Interface mutations in a minibinder designed against methylated-DNA--protein-cysteine methyltransferase

The target was a methylated-DNA--protein-cysteine methyltransferase from the Terrabacteria group: MSKYAFYDFEFGILKIGYTATAIIFLKQADQIDADNEPSALSDLAFDQVRAYLKGQRRTFDFPYVLHGTEFQKKVWNALCQIPYGETRTYKQIAAVLGSPKASRAVGLANSKNPMMVVVPCHRVIGTDGALTGYAGGLDMKKALLELEQNGVPCFQ

The starting design was a 90-residue minibinder: GEEAKKEIRELFEEAREEFPDPQIQAQILLELFERLLPPEFLEEVSKEEMLNAIRVVFENPELYKLIIEMASKMSPEELMRLMLELAKAQ

Co-folded model of the target and the binder:
């Protein structure tokens, strides 16, 4: 049974979905749209995200599971290999996956990322909005990239 | 609109060119259709039905050719309904 918890954070509301054993969802939300049920697990995940946003943490070690298609998981795993402070293009990710011309498909899978920050979709660049649906928008993406470049937040 | 039609056609062509497995091709296209279709359509037609319809199109060259032609002329909803009907006829 999935539960949800909601937290105020630097970019609005962070929605965290979880099961008894793992985080399954971590995204910005426009509003509280489910029962708010914080737990020790969701609090742990939120604390790590908040520490990352303060420039105090670069990696995450709370338990999580990525649910998606085989292709989506291949893309998300490739994104997880992009080091903190670095970026890649969609074309570069497509090439790593062995489908060098599949940048649109990669971009679409990137937009379906269920676990913002942990799967670092903000580290992929070069898409001009042809594949819409990025969580957090352009301002958040820029802020996260600047955080990773400078090691300190440029946001409140 | 015209941007959605272009996006659909281009993704069909990319999926066909870059992936040999019709199931993976269909999964890729379904992600786009789920973004473009109205919520009421998504409540009416299951993911499994839509996935199967797209897969059948990728498996049949004559259906694929027809769907690519129609993608420039039909809305996303009209195109998906056509694919669903063609899959039933198989």
């Amino acid at each position: 049974m999935s539960k949800y918890a909601f937290y105020d954070f630097e970019f609005g509301i962070l929605k965290i979905g979880y099961t008894a054993t793992a985080i399954i969802f971590l995204k910005q939300a426009d509003q509280i749209d489910a029962d708010n049920e914080p737990s020790a697990l969701s609090d742990l995940a939120f604390d790590q995200v908040r520490a990352y946003l303060k420039g105090q943490r670069r990696t995450f070690d709370f338990p999580y599971v990525l649910h998606g298609t085989e292709f989506q998981k291949k893309v998300w795993n490739a994104l997880c290999q992009i080091p903190y402070g670095e970026t890649r293009t969609y074309k570069q990710i497509a090439a790593v996956l062995g489908s060098p011309k599949a940048s649109r498909a990669v971009g679409l899978a990137n937009s379906k990322n269920p676990m913002m920050v942990v799967v670092p979709c903000h580290r992929v660049i070069g898409t001009d909005g042809a594949l819409t649906g990025y969580a957090g928008g352009l301002d958040m993406k820029k802020a996260l990239l600047e955080l990773e470049q400078n090691g300190v937040p440029c946001f409140q | 609109g015209e941007e959605a039609k272009k996006e659909i056609r281009e993704l069909f062509e990319e999926a066909r060119e870059e992936f040999p497995d019709p199931q993976i091709q269909a999964q890729i296209l379904l992600e786009l259709f789920e973004r473009l279709l109205p919520p009421e359509f998504l409540e009416e037609v299951s993911k499994e039905e839509m996935l199967n319809a797209i897969r059948v199109v990728f498996e049949n060259p004559e259906l694929y050719k027809l769907i690519i032609e129609m993608a420039s002329k039909m809305s996303p909803e009209e195109l998906m309904r056509l694919m669903l009907e063609l899959a039933k006829a198989q």

The site comprised target residues Thr69 to Lys74 and Ser99 to Lys112, where nonpolar Phe71, Ala102, Ala105, Leu108 and Ala109 lay among polar and basic side chains. The binder faced it with helix 1, helix 2 and the loop between them. All structures and binding effects described here were computed, and none was measured. Each variant was compared with its parent, the best design up to that point.

Glu31Leu, in helix 2, ranked far better than the starting design and became the parent. The glutamate had hydrogen-bonded to target Gln72 and rested against Leu108. Leucine gave up the bond but kept both neighbors and reached target Phe71 and Ala109, suggesting that this patch preferred a hydrocarbon to a partly buried charge. Elsewhere, binder Leu11 met target Leu108, and binder Arg35 hydrogen-bonded to target Ser111.

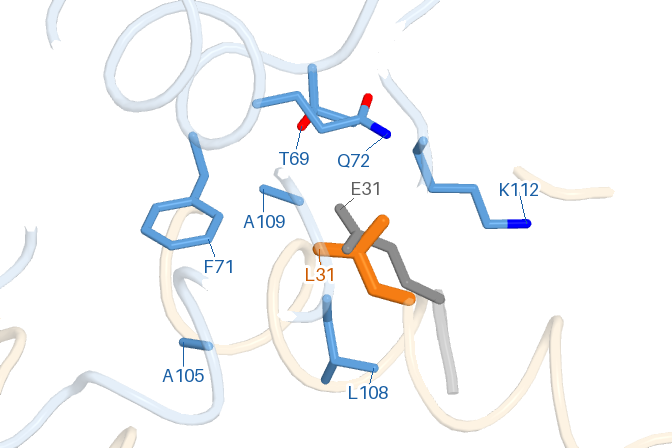
Glu31Leu near target Phe71, Gln72, Leu108 and Ala109, with the old side chain gray, the new one orange and target residues blue. Throughout, dashed lines are the polar contacts of just the one model drawn; the text counts only contacts that most of the models share.

Glu18Gly in helix 1 and Gln27Glu in helix 2 together gave a better predicted binder, and both were kept. Glycine retained a backbone hydrogen bond to target Ser99 while shedding contacts with Lys101 and Ala102. Glu27 still lay against target Thr69 and bonded to the Phe71 backbone, and it added packing and a backbone bond with Glu70. A carboxylate can accept bonds from adjacent backbone NH groups, which may have helped, although neither mutation was tested alone. Binder Arg35 lost its bond to target Ser111.

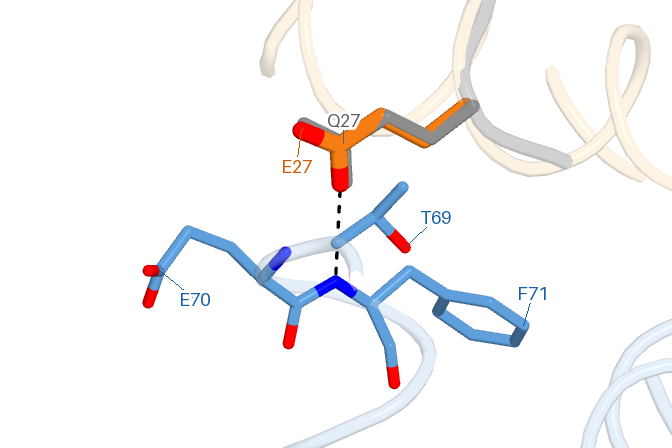
Gln27Glu beside target Thr69, Glu70 and Phe71.

The reversion Leu31Glu ranked far worse. Glutamate recovered the hydrogen bond to target Gln72 and touched Lys112, but lost Phe71 and Ala109. Nonpolar packing again appeared to outweigh the polar contact.

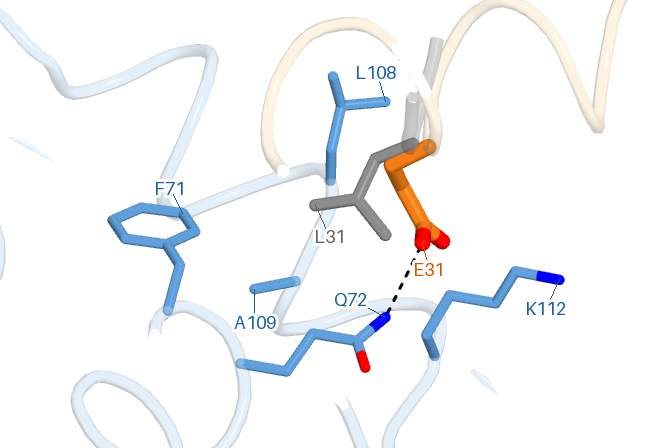
Leu31Glu among target Phe71, Gln72, Leu108, Ala109 and Lys112.

Gly18Leu was expected to hurt greatly. Leucine leaned on target Lys101 and Ala102, but the backbone bond to Ser99 disappeared. Binder Leu11 also lost target Ala105, while binder Glu14 lost its Ala102 contact and its bond to the Ala105 backbone. The branched side chain may have kept helix 1 from seating closely.

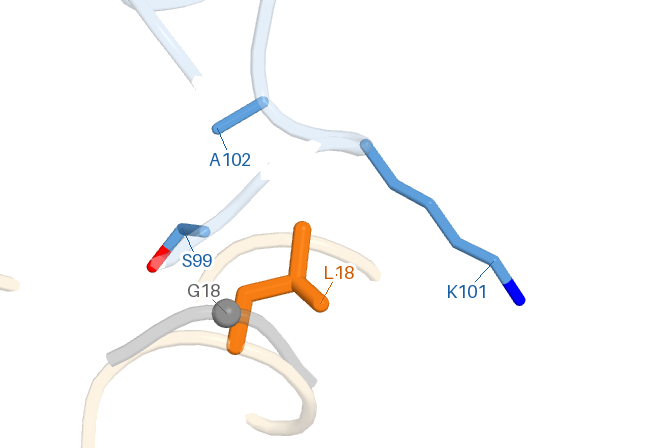
Gly18Leu next to target Ser99, Lys101 and Ala102.

Combining Glu10Arg in helix 1 with Glu27Ser produced a far poorer predicted binder, which could not be placed reliably on the target. In the parent, Glu10 formed a salt bridge with target Arg104, which an arginine would probably repel. Serine may also have been too short to reach the target backbone at Glu70 and Phe71. Either mutation could have been responsible.

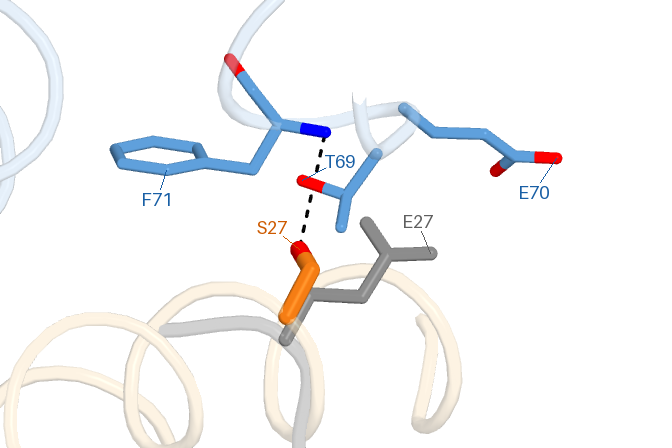
Glu27Ser with target Thr69, Glu70 and Phe71.

Ile28Tyr, in helix 2, ranked far worse and left the binding geometry uncertain. Isoleucine had fitted against target Phe71 and Ala105, where there was plausibly no room for a larger ring with a polar hydroxyl.

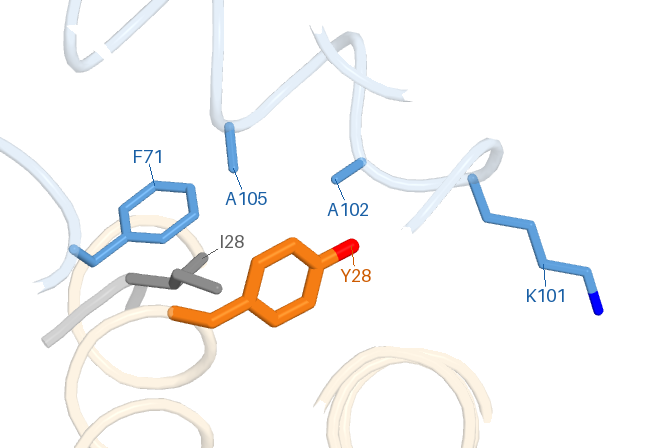
Ile28Tyr near target Phe71, Lys101, Ala102 and Ala105.

Asn52His, in helix 4, left the ranking essentially unchanged and was not kept. Neither side chain made a persistent contact with the target.

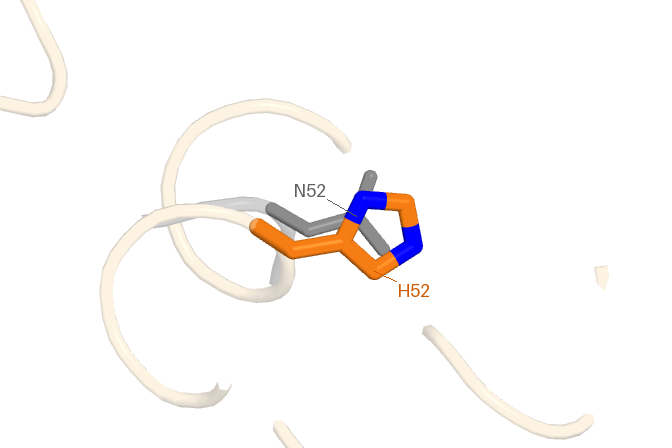
Asn52His, with no target residue near enough to be drawn.

With Leu11Ala in helix 1, the design was expected to be a weaker binder. Leucine had covered target Ala105 and Leu108, whereas alanine only grazed Arg104. Binder Glu14 also lost its contact with target Ala102 and its bond to the Ala105 backbone, so the leucine probably helped to position its neighbor as well.

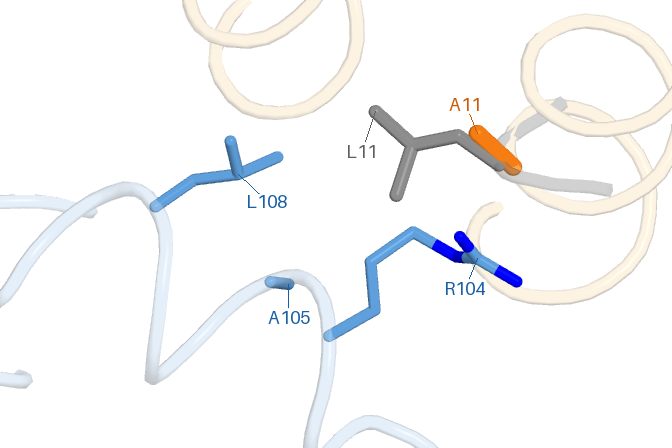
Leu11Ala facing target Arg104, Ala105 and Leu108.

Glu27Asn made a much poorer predicted binder, with no dependable model of the complex. Asparagine is neutral and one carbon shorter, and it probably could not reproduce the glutamate's bonds to the backbone of target Glu70 and Phe71. The longer glutamine had reached the Phe71 backbone in earlier designs, which suggested that length mattered.

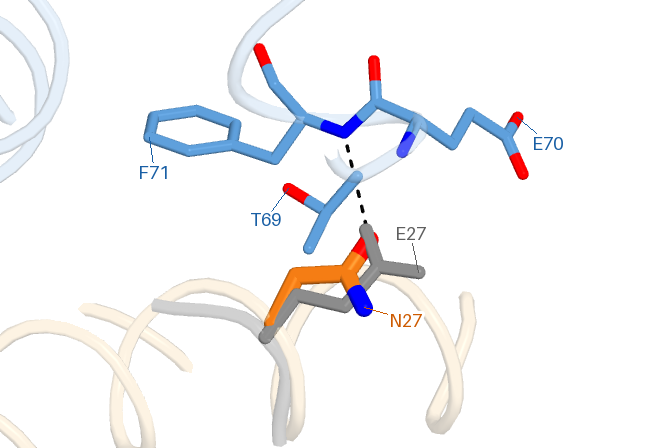
Glu27Asn alongside target Thr69, Glu70 and Phe71.

The helix 2 pair Ile24Lys and Glu34Lys ranked far worse, and its position on the target was unresolved. Ile24 had lain against target Glu70 and Phe71, while Glu34 had only brushed Lys112. Lost nonpolar cover on Phe71 or added positive charge near a basic surface could explain the result, but the two mutations were not separated.

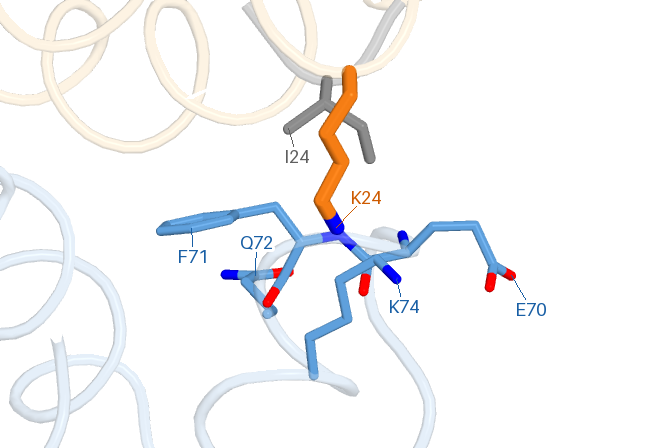
Ile24Lys, overlaid on the earlier design's pose, with target Glu70, Phe71, Gln72 and Lys74.

Leu31Ile ranked about level with the parent, and leucine was retained. Isoleucine touched the same target residues, Phe71, Gln72, Leu108 and Ala109, plus Lys112. The patch seemed to accept either branching pattern in an aliphatic side chain of this size.

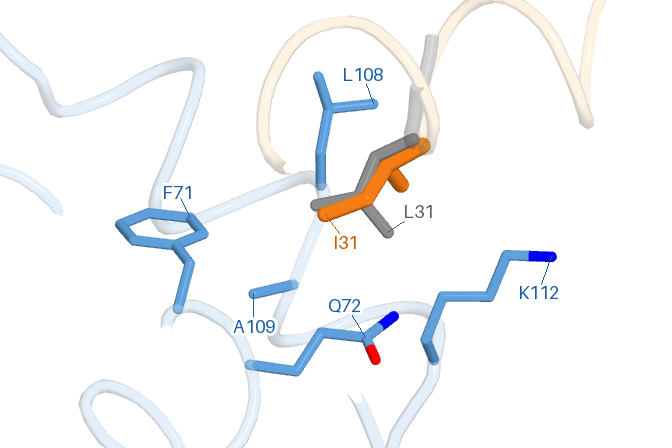
Leu31Ile among target Phe71, Gln72, Leu108, Ala109 and Lys112.

Glu10Asp together with the loop mutation Phe19Arg was expected to hurt severely, and no trustworthy binding mode emerged. Phe19 had nestled among target Phe71, Ser99 and Ala102, a largely nonpolar spot that probably suited arginine poorly. Aspartate kept the negative charge but had less reach toward target Arg104. The share of each mutation remained unknown.

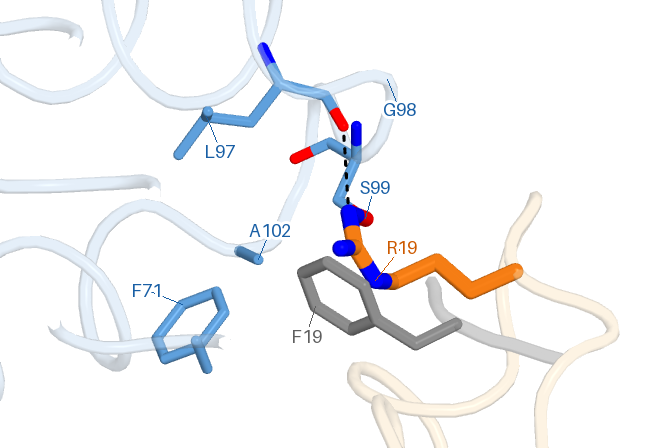
Phe19Arg near target Phe71, Leu97, Gly98, Ser99 and Ala102.

A variant carrying Glu14Lys in helix 1 and Ile24Ala ranked far worse and had no well-defined placement. Glu14 had hydrogen-bonded to the backbone of target Arg104 and Ala105. A lysine side chain cannot accept such bonds and would bring positive charge near target Lys101 and Arg104. Alanine at position 24 would offer less surface to target Phe71, so both mutations may have contributed.

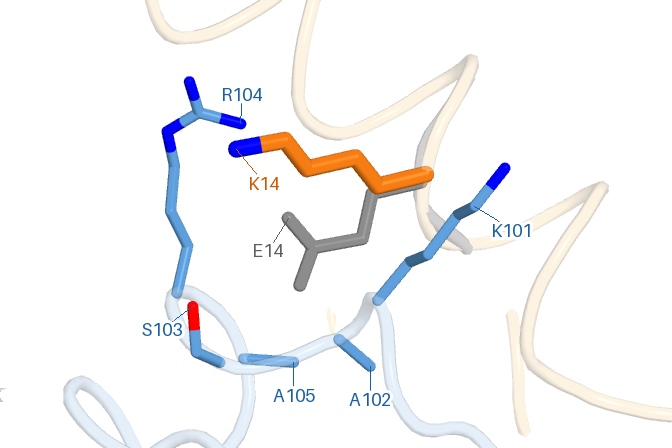
Glu14Lys, overlaid on the earlier design's pose, with target Lys101 through Ala105.

Leu66Lys, in helix 5, was expected to give a stronger binder and was carried forward. Neither leucine nor lysine contacted the target consistently, so the contacts did not explain the gain.

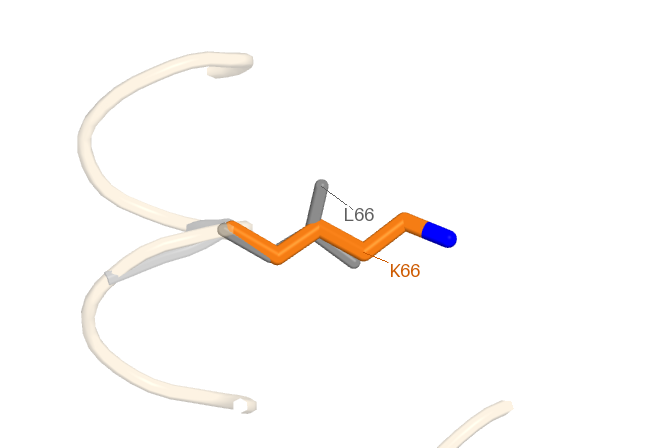
Leu66Lys, with no target residue near enough to be drawn.

Lys47Tyr, in helix 4, ranked worse than this new parent. Both side chains only skimmed target Thr69. Binder Leu31 gained contact with target Lys112, and binder Glu27 stopped packing against target Glu70, but these small shifts offered no clear explanation.

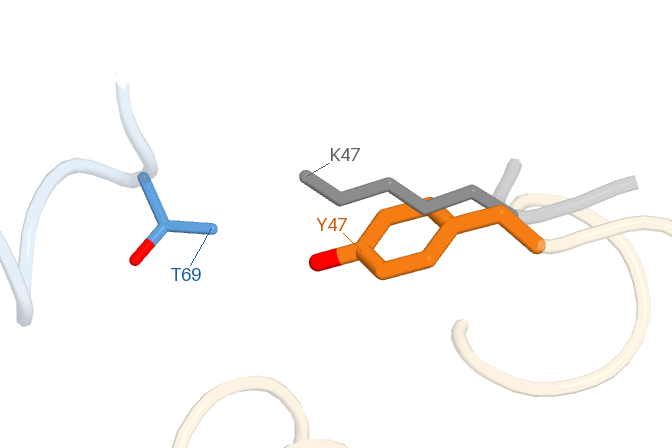
Lys47Tyr near target Thr69.

Gly18Glu with Leu36Ile, in helix 2, gave a poorer predicted binder. Glu18 kept the backbone bond to target Ser99 and regained its contacts with Lys101 and Ala102, and binder Glu17 formed a salt bridge with Lys101. Binder Glu27, however, lost its packing against target Glu70. Position 36 had no lasting target contact in either form. Added contacts thus did not ensure a better ranking. The result fitted a preference for glycine at position 18, although an effect of Leu36Ile could not be excluded.

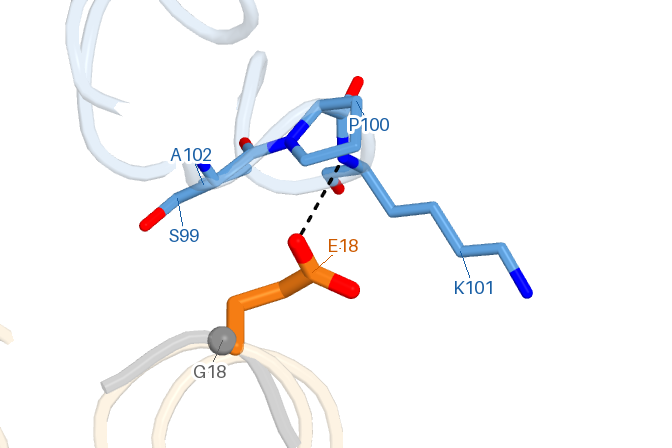
Gly18Glu beside target Ser99, Pro100, Lys101 and Ala102.

The best design carried Glu18Gly, Gln27Glu, Glu31Leu and Leu66Lys, ranked far better than the start and had a confidently predicted interface: GEEAKKEIRELFEEAREGFPDPQIQAEILLLLFERLLPPEFLEEVSKEEMLNAIRVVFENPELYKKIIEMASKMSPEELMRLMLELAKAQ

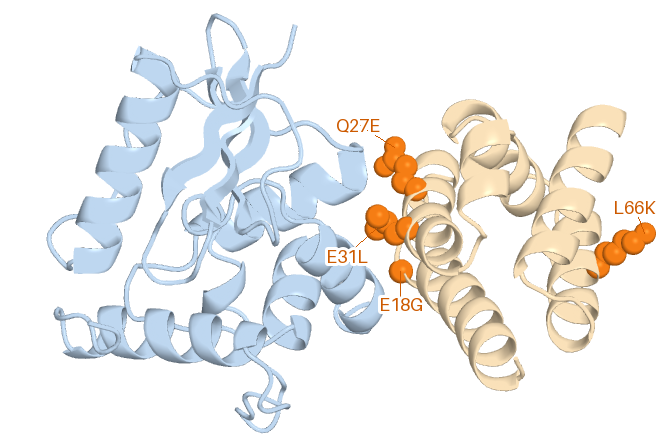
The final complex, with the target pale blue, the binder pale orange and side chains that differ from the start as orange spheres.

Overall, the predictions favored a nonpolar binder face over target Phe71, Ala102, Ala105, Leu108 and Ala109, built from Leu11, Phe19, Ile24, Ile28 and leucine or isoleucine at position 31. Around it they favored glutamates: binder Glu27 at the backbone of target Glu70 and Phe71, binder Glu14 at the backbone of target Arg104 and Ala105, and binder Glu10 paired with the Arg104 side chain. Glycine fared best at position 18, beside target Ser99. Support for binder positions 10, 14, 19 and 24 came only from contacts and paired mutations, as did the case against adding positive charge there. The changes most clearly disfavored were glutamate at 31, a bulky ring at 28, leucine at 18 and shorter side chains at 11 and 27.